Scientist: How does a highly charged minibinder grip a site made largely of greasy side chains, with basic residues along its edges?

Colleague: That is the problem posed by this DUF1569 domain-containing protein from Planctomycetota. Every structure and binding outcome we discuss is computed, with nothing measured experimentally.

Scientist: The target sequence is: MAAQSKQKSNQQKPRQRELKFESIDEIATEVERLAAIPVETAGEFSYGQILEHLSRVLDVVAGQMPGPTVGLPMRMLARLIRPILLRKMSPGFKLPAGAQAILWPETEVDTQAGLSHFREAIDRFQNADTLPPHPFFGPMTRAKHEQLQCRHCELHLSLVHPAA

The starting binder is: EDEDEEDEDEEEEKLFKKRLKLVKAALKEFMKQYGDYPANGSGDANPEYEAYFTKAMEQMLEMLDKLLDKEDKKEDELDDEDFQ

This is the structural model for those sequences.
């Protein structure tokens, strides 16, 4: 099978580069590298918007920002699929409108503003003494929280491409 | 006592595929039983949230199917030993 095709079809899979993070430090390094060069994004969001999204998610999981309310059936479902997501996250999931409004910016975000928030969010996440239960996935060790953030950042940062 | 190499990666891929199948089967069973109970986030009946939850389950099932298809194709292409 050919590599994940870069297609123009409408119900398309956005073009994703291969990206694998083994640590939070590797995420931060890639974020800074991309912020220092011209970039294009393959999805509907700009790099600044992606950075803001990642920052809000980090703030929620670090207990610094209220997350969406998640009912018991969705929490059960999320925990059922959690082992798969810890290995690989795929695009295509949509958040409910309320969660979307909390976790995604509704307007454009300047890359430097998103980067500034991301630096703060990473710092707070890494320096938190304890991490509260994840709104979807429940209690996890710090290692599992970090692994999940690695997968989540891969999902979104793989859509950000250096502009040659 | 050789190196911990691609043999362990191949074993991990087999375990991951088995896990995908088990999770898919459990999701299908959950979806069957869920039809008898409304899903609500805070105890309030919310038809929009219930529709979203149903769609989320369908999307998770679709994701699992795509991952299983990828694992099947990896088995067909195993002569590229470090292919992941």
């Amino acid at each position: 099978m050919a590599a994940q095709s870069k297609q123009k079809s409408n119900q398309q899979k956005p073009r994703q580069r291969e990206l694998k993070f083994e640590s939070i430090d590797e995420i931060a390094t890639e974020v800074e590298r991309l912020a220092a060069i011209p970039v294009e994004t393959a999805g509907e969001f700009s790099y600044g918007q992606i950075l803001e999204h990642l920052s809000r998610v980090l703030d929620v999981v670090a207990g610094q920002m209220p997350g969406p309310t998640v009912g018991l059936p969705m929490r059960m479902l999320a925990r059922l699929i959690r082992p798969i997501l810890l290995r690989k996250m795929s695009p295509g999931f949509k958040l409910p409108a309320g969660a979307q409004a909390i976790l995604w910016p509704e307007t454009e975000v300047d890359t430097q503003a998103g980067l500034s928030h991301f630096r703060e969010a990473i710092d707070r996440f890494q320096n938190a003494d304890t991490l509260p239960p994840h709104p979807f996935f429940g209690p996890m060790t710090r290692a599992k929280h970090e692994q999940l953030q690695c997968r989540h950042c891969e999902l979104h940062l793989s859509l950000v491409h250096p502009a040659a | 006592e050789d190196e911990d190499e691609e043999d362990e990666d191949e074993e991990e891929e087999k375990l991951f595929k088995k896990r995908l199948k088990l999770v898919k089967a459990a999701l299908k069973e959950f979806m069957k039983q869920y039809g008898d109970y409304p899903a609500n986030g805070s105890g309030d009946a919310n038809p929009e949230y219930e529709a979203y939850f149903t769609k989320a389950m369908e999307q998770m099932l679709e994701m699992l199917d795509k991952l299983l298809d990828k694992e099947d194709k990896k088995e067909d292409e195993l002569d590229d030993e470090d292919f992941q």

What does changing binder Gln59 to Asn do to binding?

Colleague: It weakens predicted binding. Gln59, in the binder's second helix, hydrogen-bonds to the backbone of target Gly92 and rests against Phe93. Asn is one carbon shorter and may not reach, though the variant has no reliable pose to check.

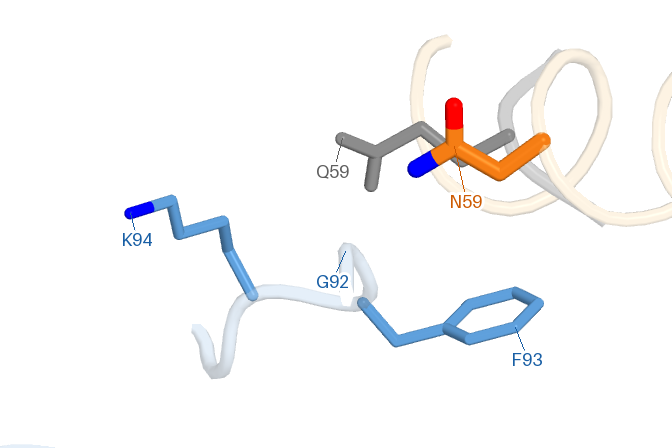
Binder Gln59 to Asn near target Gly92, Phe93 and Lys94, with the old side chain gray, the new one orange and target residues blue. Here and below, any dashes link polar atoms that lie close in one sampled model; the description keeps to bonds found in a majority of the models.

Scientist: Give a verdict on Leu27 to Asp with Ala56 to Ile: tighter, looser or the same?

Colleague: Much looser, by prediction, and the pose is uncertain. Leu27, in the first helix, lies against target Leu80, while Ala56 grazes target Met74 and Phe93. Burying a charge beside leucine is probably costly, but neither change is tested alone.

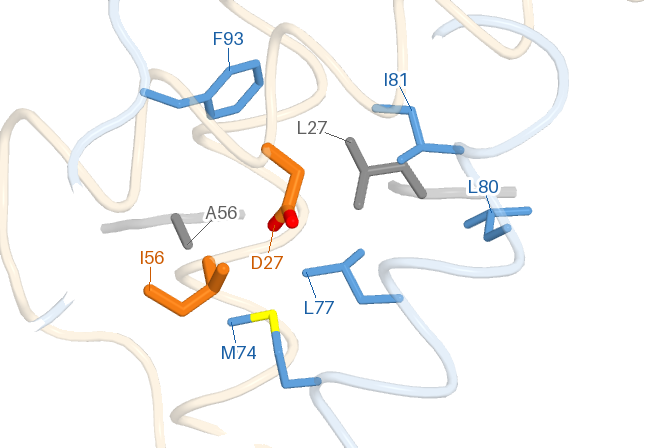
Leu27 to Asp and Ala56 to Ile, overlaid on the earlier pose, with target Met74, Leu80 and Phe93.

Scientist: Do Phe30 to Met, Tyr52 to Ser, Leu64 to Tyr and Lys70 to Ile together weaken or strengthen binding?

Colleague: They weaken it greatly in the model, leaving no dependable pose. Phe30 normally covers target Met76 and Leu77, Tyr52 spans Met74 and Lys94 through Pro96, and Leu64 meets Ile81 and Ile84. Disturbing all three plausibly outweighs removing Lys70's repulsion with target Lys88.

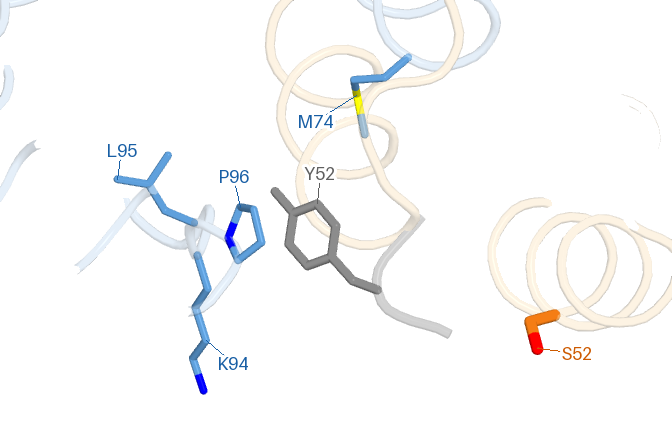
Tyr52 to Ser, overlaid on the earlier pose, with target Met74, Lys94, Leu95 and Pro96.

Scientist: What about Met57 to Ile?

Colleague: Predicted binding weakens. Met57 leans on target Leu77 from the second helix. Stiff, branched Ile may fit less well, but without a trustworthy pose that remains a guess.

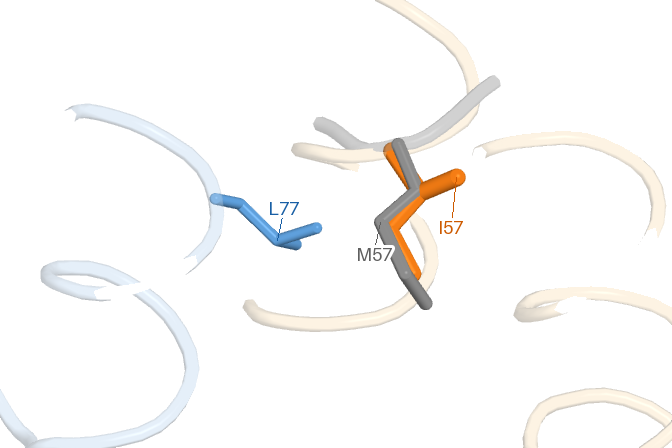
Met57 to Ile beside target Leu77.

Scientist: Your verdict on Glu12 to Tyr?

Colleague: Far looser, as computed, with no settled pose. Glu12 only brushes target Arg87, too little to explain such a drop, although losing an acid near arginine may contribute. The starting design remains the current lead.

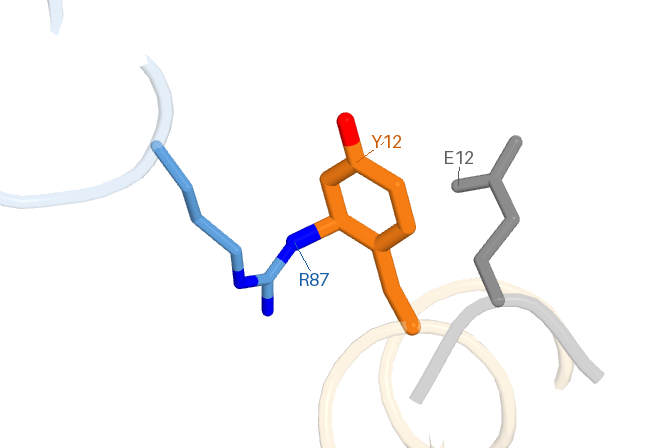
Glu12 to Tyr beside target Arg87.

Scientist: Does Leu15 to Asp weaken or strengthen binding?

Colleague: It strengthens predicted binding, and this variant becomes the current lead. Neither side chain at this first-helix position touches the target consistently, so contacts don't account for the gain.

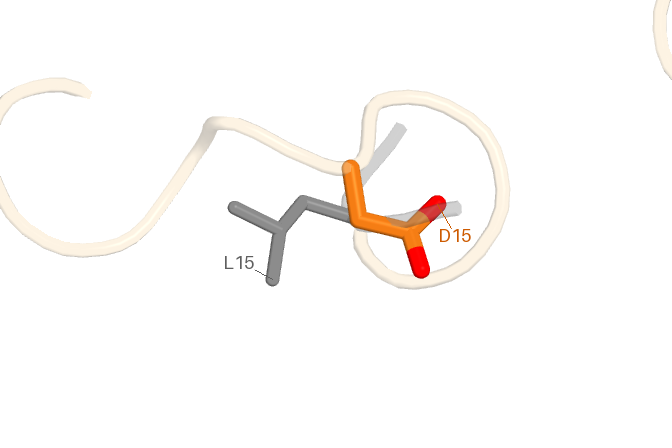
Leu15 to Asp, with no target residue near enough to draw.

Scientist: What does Phe53 to Met do?

Colleague: Modelled binding strengthens, so it carries forward. Met keeps Phe's contacts with target Pro73 and Met74 but gives up Leu77. Binder Val23 also leaves target Leu80, and Gln59 loses its hydrogen bond. A flexible chain may sit more comfortably here, though those losses leave the gain unexplained.

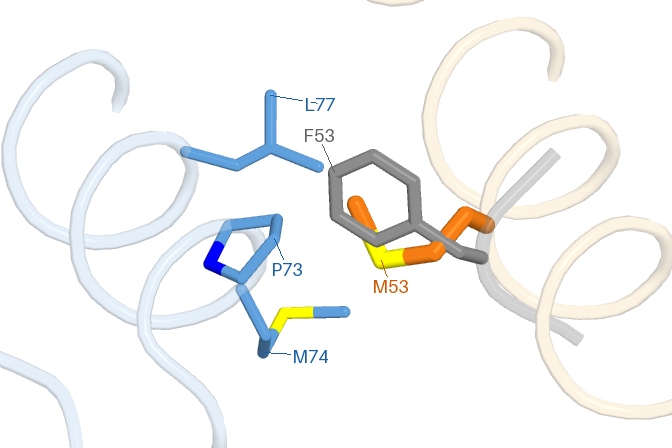
Phe53 to Met with target Pro73, Met74 and Leu77.

Scientist: Val23 to Thr with Ala56 to Ser: tighter, looser or the same?

Colleague: Tighter, by prediction, and both join the current lead. Thr, shaped much like Val, still meets target Ile81 and Ile84, and Ser56 makes only glancing contact, as Ala did. The binder shifts, bringing Tyr52 against target Lys94 and restoring Gln59's contacts with Gly92 and Phe93. That reseating may be the benefit.

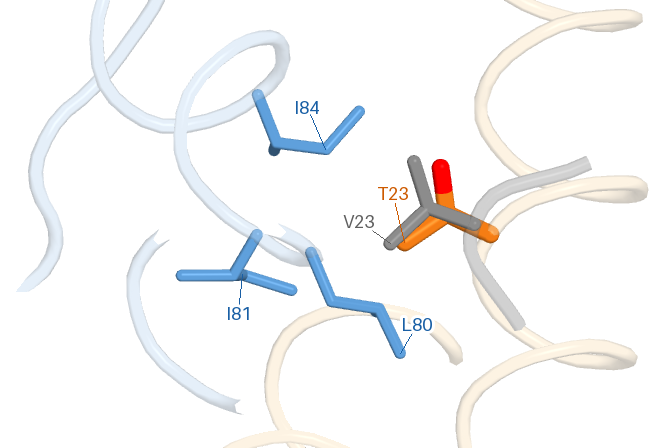
Val23 to Thr with target Leu80, Ile81 and Ile84.

Scientist: Do Glu13 to Asn and Tyr52 to Leu weaken or strengthen binding?

Colleague: Neither; predicted binding is about steady, and the current lead stays. Position 13 skims target Arg87 either way. In a shifted pose, Leu52 loses target Leu95 and the hydrogen bond to Lys94's backbone, yet still contacts Met74, Lys94 and Pro96. Nonpolar coverage may be enough there.

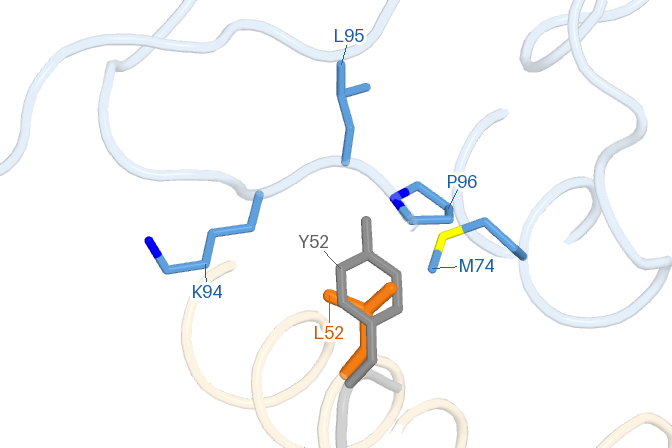
Tyr52 to Leu with target Met74, Lys94, Leu95 and Pro96.

Scientist: What comes of Glu1 to Asn, Glu5 to Asp, Arg19 to Pro and Phe30 to Met?

Colleague: Predicted binding weakens sharply, and the binder docks differently. Positions 1 and 5 hardly engage the target. Pro19 adds target Ile84 and Arg87 to the Pro83 contact Arg had, while Met30 trades Met76 and Leu77 for Leu80. Proline may distort the first helix, and losing Phe's ring may also hurt.

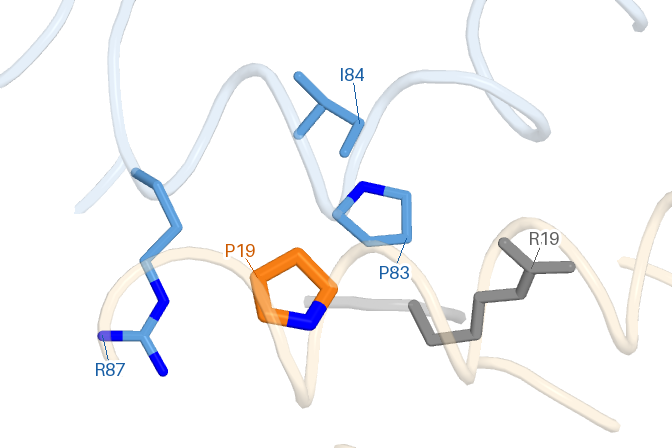
Arg19 to Pro, with the old binder overlaid on the new pose, near target Pro83, Ile84 and Arg87.

Scientist: And the verdict on Asp2 to Glu with Glu6 to Leu?

Colleague: About the same, as modelled, so neither is kept. Asp2 merely grazes target Pro139, and Glu2 makes no lasting contact. Position 6 stays clear of the target throughout.

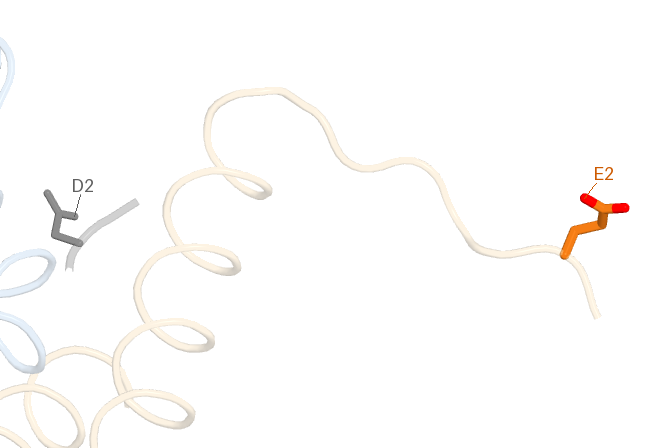
Asp2 to Glu, with the old binder overlaid on the new pose and no target residue near enough to draw.

Scientist: Do Asp44 to Lys, Ser56 to Met, Met60 to Ala and Lys70 to Glu weaken or strengthen binding?

Colleague: They strengthen predicted binding, and all four enter the current lead. Met56 packs against target Met74, Phe93 and Lys94, where Ser hardly reached. Ala60 gives up target Leu77 but keeps Ile81 and Phe93, perhaps making room for Met56. Glu70 forms a new salt bridge with target Lys88, which binder Leu67 now touches too. Loop position 44 stays out of contact. No single change can claim the credit.

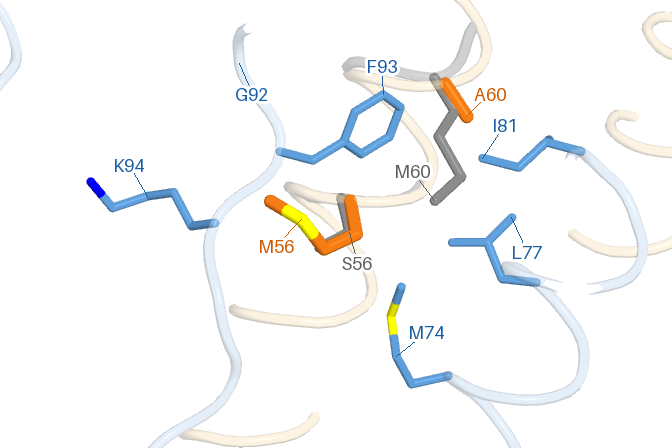
Met60 to Ala and Ser56 to Met with target Met74, Leu77, Ile81, Phe93 and Lys94.

Scientist: What does Gln59 to Ile do?

Colleague: It weakens computed binding. Ile still touches target Gly92 and Phe93, but cannot make Gln's backbone hydrogen bond, now directed to Pro91. The binder's first helix also loses contacts with target Ile81 and Ile84. Together with the Asn result, this suggests both reach and polarity matter.

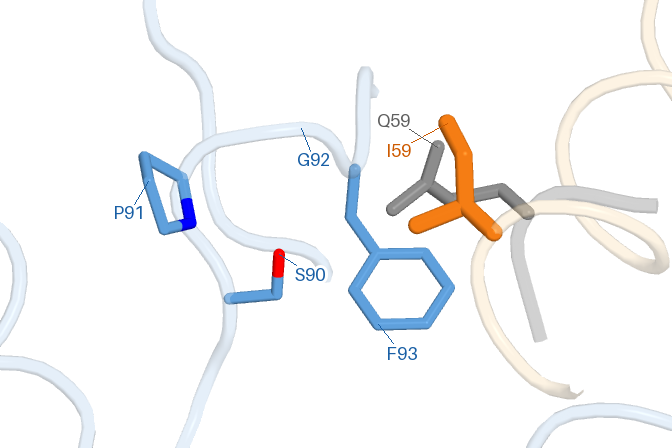
Gln59 to Ile with target Pro91, Gly92 and Phe93.

Scientist: Tyr52 to Arg: tighter, looser or the same?

Colleague: Looser, in the prediction. Arg keeps only target Pro96, losing Met74, Lys94, Leu95 and the backbone hydrogen bond, while nearby binder contacts rearrange. A positive charge probably suits this patch beside a lysine less well than Tyr or Leu.

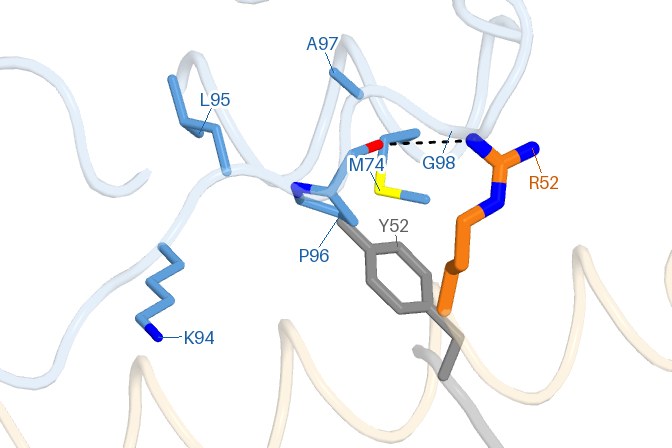
Tyr52 to Arg with target Met74, Lys94, Leu95 and Pro96.

Scientist: Do Glu12 to Asp, Glu13 to Asn, Leu20 to Thr and Tyr49 to Glu weaken or strengthen binding?

Colleague: They weaken predicted binding greatly. Position 12 loses a backbone hydrogen bond with target Arg87, which position 13 still just brushes. Thr20 lets go of target Ile84, and Glu49 loses Tyr's packing against Pro73 and its hydrogen bond to Met74's backbone. Loosening both helices at once is the likely cause.

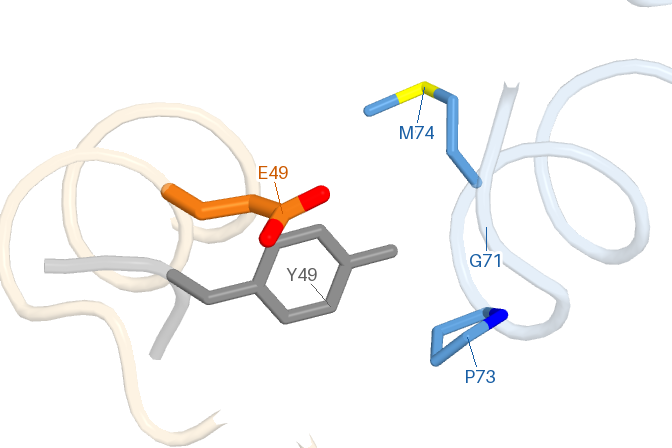
Tyr49 to Glu with target Gly71, Pro73 and Met74.

Scientist: What do Arg19 to Gln and Met57 to Ile do?

Colleague: Expected binding weakens, so the current lead stands. Gln19 keeps target Pro83 and Ile84 and adds a hydrogen bond to Arg87, while Ile57 presses on Leu77 more than Met did. However, binder Ala26 loses target Leu80, and Tyr52 loses Met74 and Leu95. Ile57 also fared worse alone, making it the likelier culprit.

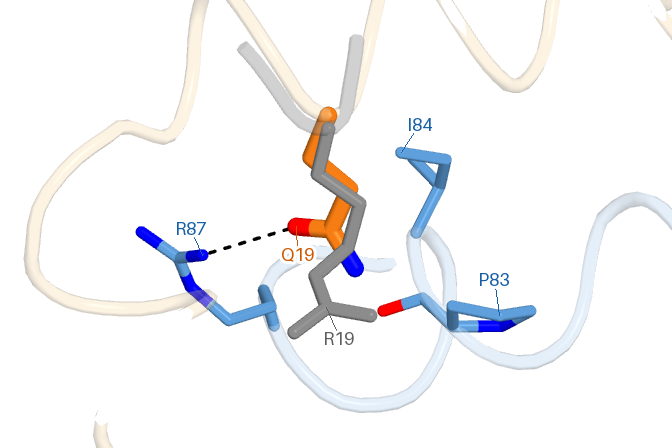
Arg19 to Gln with target Pro83, Ile84 and Arg87.

Scientist: Which design comes out best overall?

Colleague: The one carrying Asp15, Thr23, Lys44, Met53, Met56, Ala60 and Glu70. It is predicted to bind far better than the start, with a confidently modelled interface. Its sequence is: EDEDEEDEDEEEEKDFKKRLKLTKAALKEFMKQYGDYPANGSGKANPEYEAYMTKMMEQALEMLDKLLDEEDKKEDELDDEDFQ

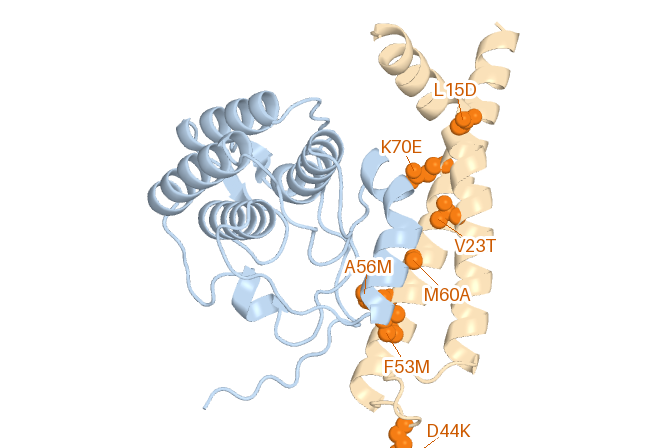
The final complex, with the target pale blue, the binder pale orange and side chains that differ from the start as orange spheres.

Scientist: So what does this target want from a binder?

Colleague: The predictions favor two helices covering its nonpolar surface. On the first, binder Phe16, Leu20 and Thr23 gather around target Ile84, while Phe30 covers Met76, Leu77 and Leu80. On the second, Tyr49 and flexible Met53 meet target Pro73 and Met74, and position 52 takes a large uncharged residue such as Tyr or Leu. Met56, small Ala60 and Met63 surround target Phe93. Polar groups are favored at the edges: binder Gln59 for the target's loop backbone, Glu12 near Arg87 and Glu70 opposite Lys88.

The predictions disfavor Asn or Ile at binder position 59, Arg at 52, Ile at 57 and Tyr at 12. Less certainly, because these changes come in groups, they argue against proline in the first helix, replacing Phe30 with Met, and acids at packing positions 27 and 49.